Side-chain choices in a minibinder against the DNA polymerase V autoproteolytic subunit

The binder covers a patch of β-strands and neighboring loops, where valines and aromatic side chains lie beside exposed backbone. This surface belongs to the autoproteolytic subunit of translesion error-prone DNA polymerase V from Hymenobacter, and the binder is a 63-residue miniprotein with two helices.

Target sequence: MREFVVVSVLRQPVWLPFIQSLVPAGFPSPAQDHESAALDLNALLLPHPDATYLIRAYGDSMMGGEDGIRSGSLLAVDCTLEPRSNDVVIASLDGMDYTLKRLIQRPDQSWWLVPDNPTYPAIPIDTPDVFTVWGVVTHIVNETRPGKLGQYVRAR

Starting binder: MSKEELRELLGAVEETQRQVEEEYERIKAKGDKSEHDEKMLDKLEQAQRILALERKDILKALQ

The complexes described here are computer models, so every contact and binding outcome is a prediction rather than a measurement. All mutations are in the binder, and each design is ranked against the parent sequence, meaning the best one up to that point.

1. His36→Tyr changes a helix 2 residue that only grazes target Thr80. The calculation favors this design, and it becomes the parent sequence. Tyr36 rests against Thr80, and binder Met40 moves there from target Ala51. The larger ring probably covers this loop more fully.

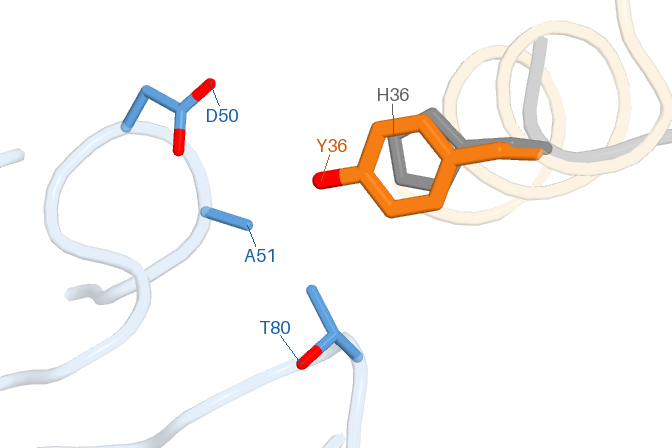
His36→Tyr beside target Asp50, Ala51 and Thr80, with the old side chain gray, the new one orange and target residues blue. Dashes in these pictures mark polar contacts in a single prediction; some don't hold up in repeat predictions, and the text doesn't count them.

2. Lys43→Val replaces a lysine that lies against target Cys79 and Trp134 and hydrogen-bonds to the backbone of Val133 and Trp134. The design is strongly disfavored. Valine keeps the Cys79 contact and a hydrogen bond from its own backbone to Trp134, but loses the side-chain hydrogen bonds and the packing against the tryptophan. The site seems to need lysine's reach and its amino group.

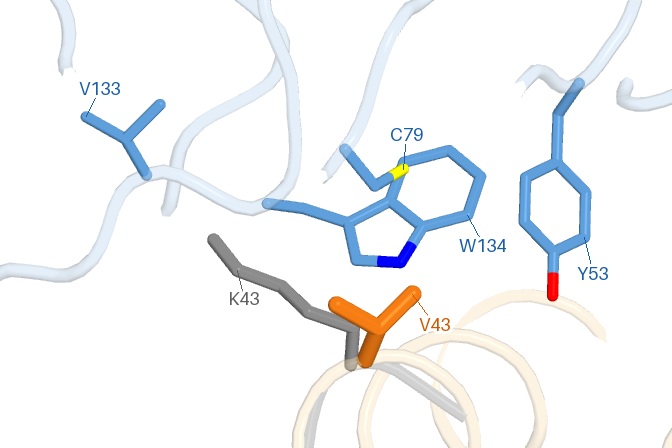
Lys43→Val with target Tyr53, Cys79, Val133 and Trp134.

3. Arg18→Asp reverses the charge of a helix 1 residue with no lasting target contact. The calculation is essentially indifferent, and the parent sequence stays. Aspartate finds no partner either, which likely explains why the charge matters so little.

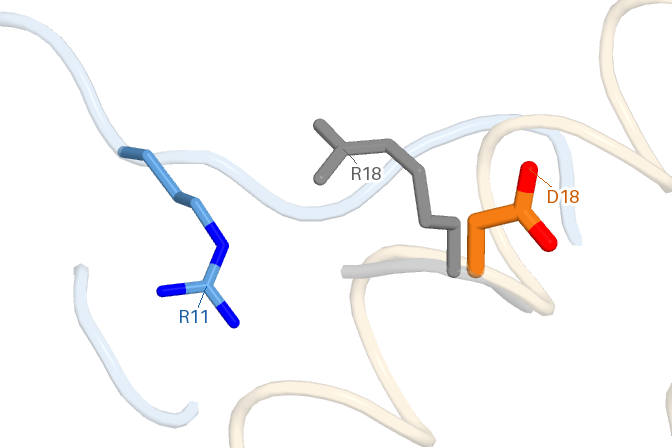
Arg18→Asp with target Arg11.

4. Glu22→Leu, Lys39→Leu and Ala47→Thr come together. Glu22 has no regular partner, Lys39 forms a salt bridge with target Glu82, and Ala47 nestles against target Tyr53 and Trp134. The calculation disfavors the set by a wide margin. Leu22 remains unengaged, Leu39 trades the salt bridge for contact with target Thr80, and Thr47 adds a hydrogen bond to Trp134. Binder Thr16 and Val20 lose their packing. The missing charge pair or crowding at position 47 could be responsible.

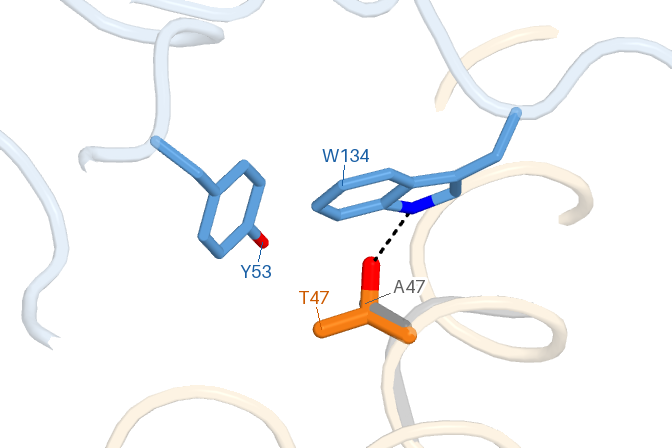
Ala47→Thr with target Tyr53 and Trp134.

5. This design combines Glu5→Leu, Ala47→Gly and Ile58→Thr. Glu5 brushes target Gln151, Ala47 sits on Tyr53 and Trp134, and Ile58 has no stable contact in this parent. The combination is disfavored. Leu5 gains packing against target Gln151 and Tyr152, Thr58 stays free, and Gly47 hardly reaches the aromatic pair. Losing alanine's methyl group, along with glycine's poor helix propensity, may outweigh the new contacts.

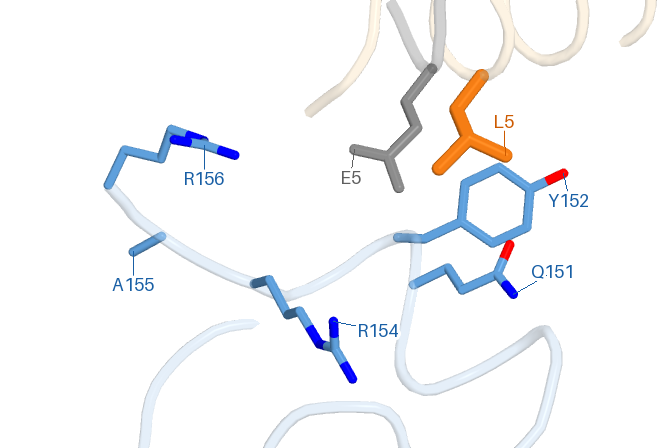
Glu5→Leu with target Gln151, Tyr152 and nearby C-terminal residues.

6. Ser2→Trp, Ala12→Leu and Lys43→Leu alter an unengaged serine, an alanine that skims target Val7 and Tyr152, and the lysine bonded to the target backbone at Val133 and Trp134. The result is heavily disfavored. No reliable binding arrangement emerges, so new contacts cannot be assigned. Leucine, like valine, lacks the amino group of Lys43, though the other two mutations may contribute.

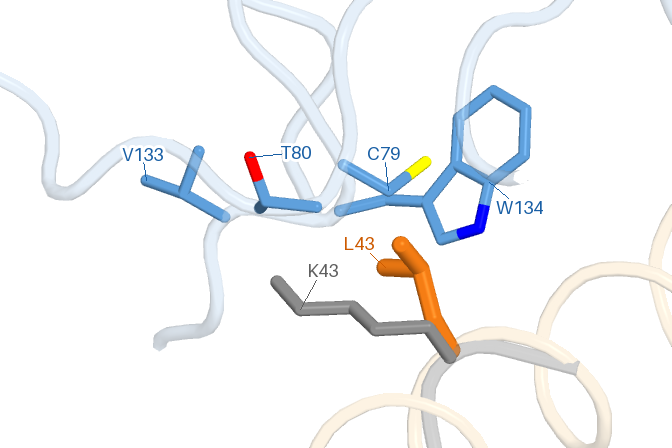
Lys43→Leu, laid onto the earlier design's pose, with target Cys79, Thr80, Val133 and Trp134.

7. Ile50→Ser changes a residue seated among target Phe4, Tyr98 and Trp134. The calculation strongly disfavors it and cannot place the binder with confidence. A small polar side chain presumably leaves this aromatic cluster without the hydrophobic partner that helps position helix 2.

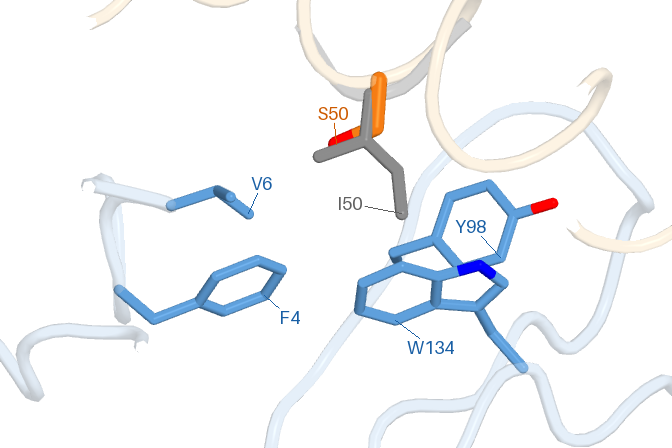
Ile50→Ser, laid onto the earlier design's pose, with target Phe4, Val6, Tyr98 and Trp134.

8. Thr16→Ser, Leu44→Asn and Glu54→Asn are made together. Thr16 rests on target Ser8, Leu44 grazes Tyr53, and Glu54 lies across target Val5 and Val6, hydrogen-bonding to the Val6 backbone. This design is strongly favored, and all three mutations enter the parent sequence. Ser16 and Asn44 touch the target only lightly, while Asn54 hydrogen-bonds to the backbone of both Phe4 and Val6. Binder Leu9, Ala12 and Arg49 gain packing on target Tyr58, Val7 and Tyr98, respectively. An amide can both donate and accept hydrogen bonds, which suits an exposed strand, so Asn54 is a plausible contributor, although no design isolates it.

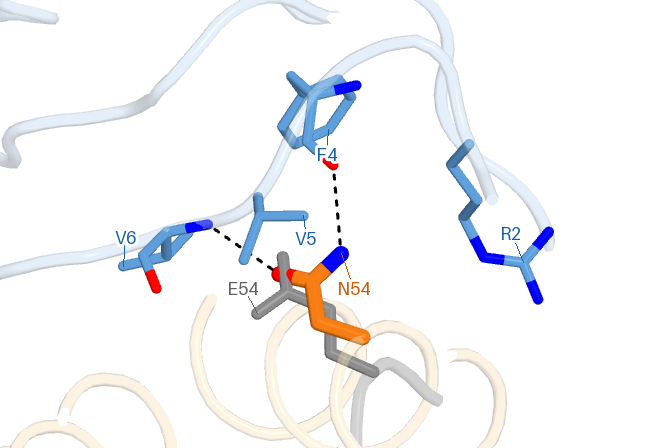
Glu54→Asn with target Arg2, Phe4, Val5 and Val6.

9. Ser16→Tyr and Gln19→Ile, both at light contacts along the target stretch from Val6 to Arg11, accompany Arg49→Val, where arginine lies against target Met96 and Tyr98. The calculation disfavors the trio. Tyr16 packs against target Val7 and Ser8 and bonds to the Val7 backbone, but Ile19 and Val49 make only glancing contacts, and binder Leu9 and Ala12 lose their hold on Tyr58 and Val7. The tyrosine's gains may come at its neighbors' expense.

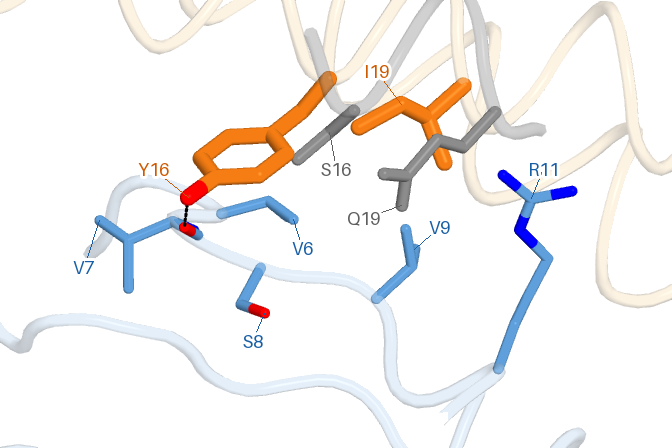
Ser16→Tyr and Gln19→Ile with target Val6, Val7, Ser8, Val9 and Arg11.

10. Gln46→Phe replaces a glutamine that touches target Tyr98 and Trp134 and hydrogen-bonds to Tyr98. It is disfavored by a large margin. Phenylalanine contacts both rings and also target Thr132, but cannot make the hydrogen bond. Extra nonpolar contact apparently does not compensate for that polar interaction.

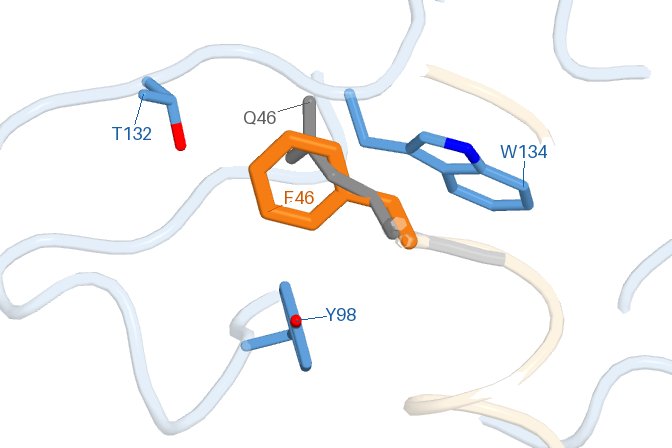
Gln46→Phe with target Tyr98, Thr132 and Trp134.

11. Next are Gln19→Arg, Ala47→Tyr and Arg49→Gln. Gln19 brushes target Val9 and Arg11, Ala47 faces Tyr53 and Trp134, and Arg49 covers Met96 and Tyr98. The calculation strongly disfavors this design. Arg19 has no steady partner, Gln49 hydrogen-bonds to Tyr98, and Tyr47 still meets the aromatic pair, but the binder shifts and sheds some helix 1 contacts. A likely cause is that tyrosine needs more room than position 47 offers.

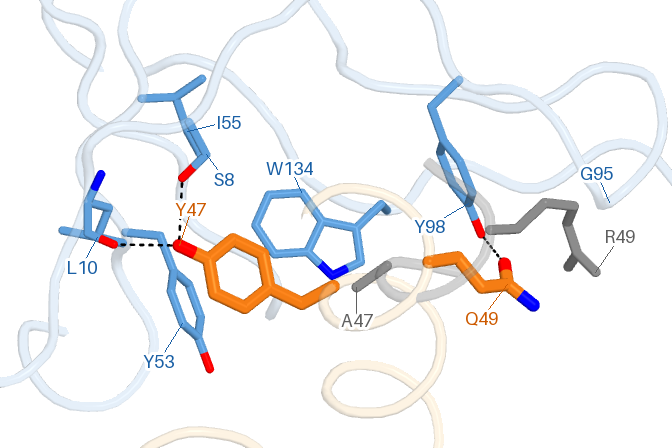
Ala47→Tyr and Arg49→Gln with target residues including Tyr53, Tyr98 and Trp134.

12. Val20→Ser alters a helix 1 residue that leans on target Tyr53. It is neither clearly favored nor disfavored, so valine stays. Serine hardly reaches the ring, suggesting that this contact contributes little.

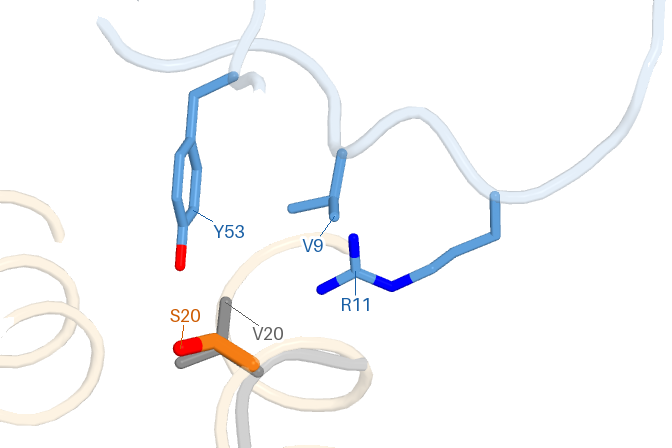
Val20→Ser with target Val9, Arg11 and Tyr53.

13. Ile50→Val, Leu53→Lys and Asp57→Glu run along helix 2. Ile50 fills the aromatic cluster and Leu53 rests on target Arg2, while Asp57 touches target Met1 and holds Arg2 through a salt bridge and a hydrogen bond to its backbone. The design is disfavored. Val50 no longer packs against Trp134, Lys53 pairs with target Asp97 instead, and Glu57 keeps only the salt bridge. The new charge pair seems too little to offset the lost close contacts.

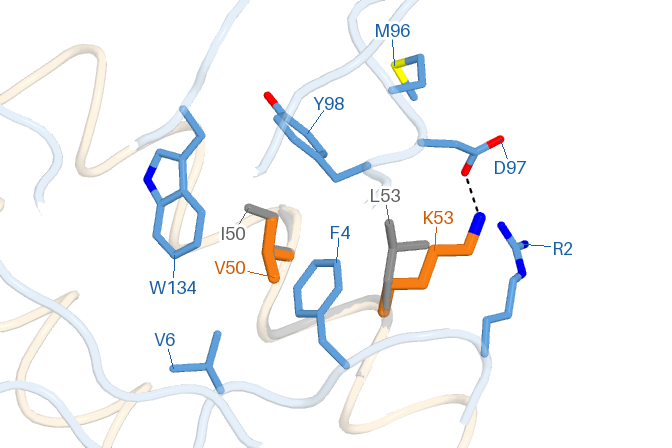
Ile50→Val and Leu53→Lys with target residues including Arg2, Phe4, Asp97, Tyr98 and Trp134.

14. Glu8→Lys flips a helix 1 charge that has no persistent target contact. The ranking is about unchanged, and the parent sequence is kept. Lysine is equally unengaged, so the interface probably feels little of the swap.

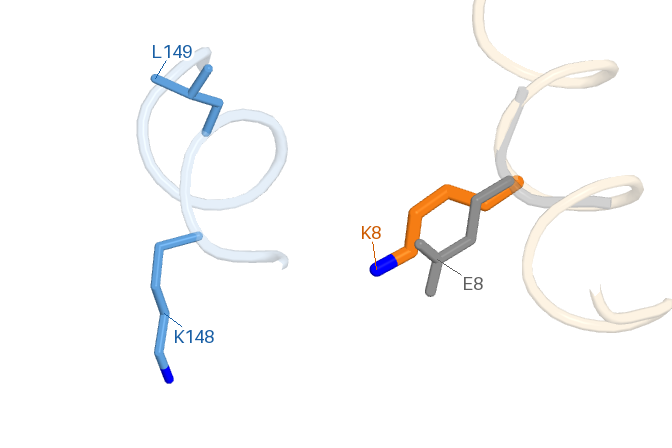
Glu8→Lys with target Lys148 and Leu149.

15. Gln19→Glu, Gln46→Lys and Asn54→Glu put charges in place of three amides. Gln19 is a marginal contact, Gln46 bonds to target Tyr98, and Asn54 bonds to the target backbone at Phe4 and Val6. Together they are heavily disfavored. Glu19 gains a hydrogen bond to target Ser8, but Lys46 loses Tyr98 and Glu54 loses the Phe4 bond. Both losses fit the earlier results, though their shares cannot be separated.

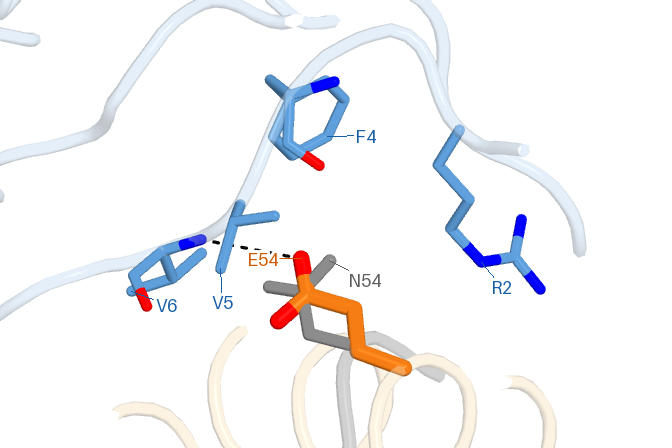
Asn54→Glu with target Arg2, Phe4, Val5 and Val6.

16. Val13→Ala, Ile50→Pro and Asn54→Asp change a valine that grazes target Val5 and Val6, the isoleucine in the aromatic cluster, and the asparagine bonded to the target strand. The calculation strongly disfavors them and yields no dependable complex. Proline probably distorts helix 2, and aspartate lacks the amide's hydrogen-bond donor, but there are no reliable contacts to confirm either idea.

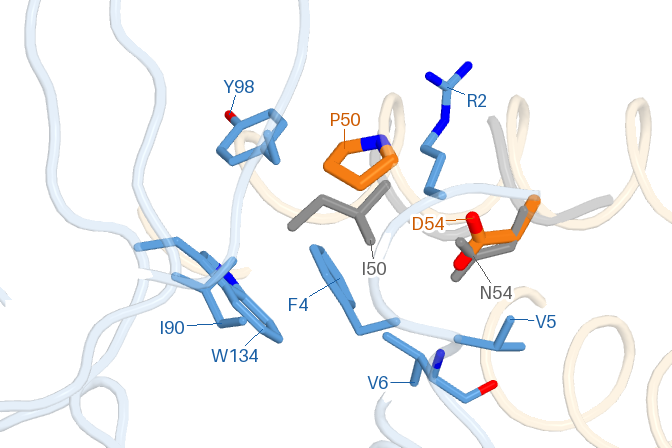
Asn54→Asp and Ile50→Pro, laid onto the earlier design's pose, with target residues including Phe4, Val6, Tyr98 and Trp134.

17. Glu5→Arg, Arg49→Lys and Ile58→Leu are combined. In this parent, Glu5 has no steady partner, Arg49 lies on target Met96 and Tyr98, and Ile58 touches target Met1. The design comes out roughly level and is not carried forward. Arg5 sits near the like charge of target Arg56, Lys49 only skims target Gly95 and Tyr98, and Leu58 keeps the Met1 contact. The contacts look somewhat poorer, so they do not fully explain the tie.

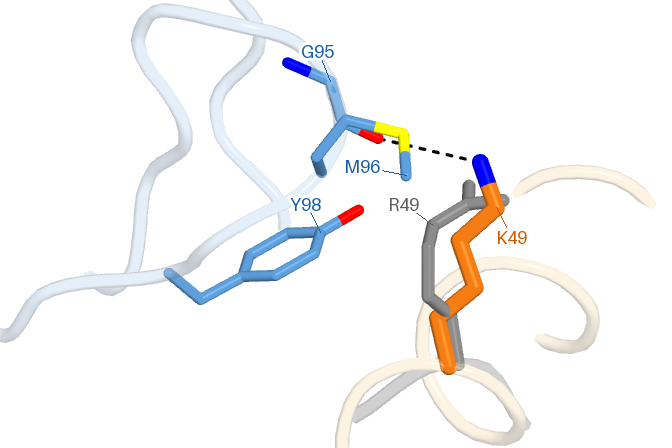
Arg49→Lys with target Gly95, Met96 and Tyr98.

The best overall is design 8, which carries Thr16→Ser, His36→Tyr, Leu44→Asn and Glu54→Asn. The calculation strongly favors it over the starting binder and predicts its interface with confidence.

Final binder: MSKEELRELLGAVEESQRQVEEEYERIKAKGDKSEYDEKMLDKNEQAQRILALNRKDILKALQ

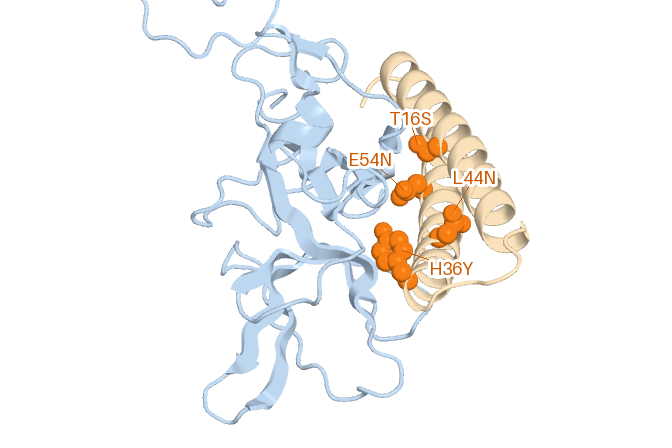
The whole final complex, with the target pale blue, the binder pale orange and the side chains that differ from the start as orange spheres.

Against this target, the predictions favor an interface carried mainly by helix 2. Single mutations support Lys43 for reaching the target backbone at Val133 and Trp134, Gln46 for hydrogen-bonding to target Tyr98, hydrophobic Ile50 for filling the aromatic cluster, and Tyr36 for covering target Thr80. Combined mutations suggest, less firmly, a small alanine at position 47 and an asparagine at 54 to pair with the target's N-terminal strand. Binder positions 8, 18 and 20 tolerate the substitutions tried. The predictions argue against nonpolar replacements at 43 or 46, smaller or helix-breaking residues at 50, glycine or added bulk at 47, and probably an acidic side chain at 54.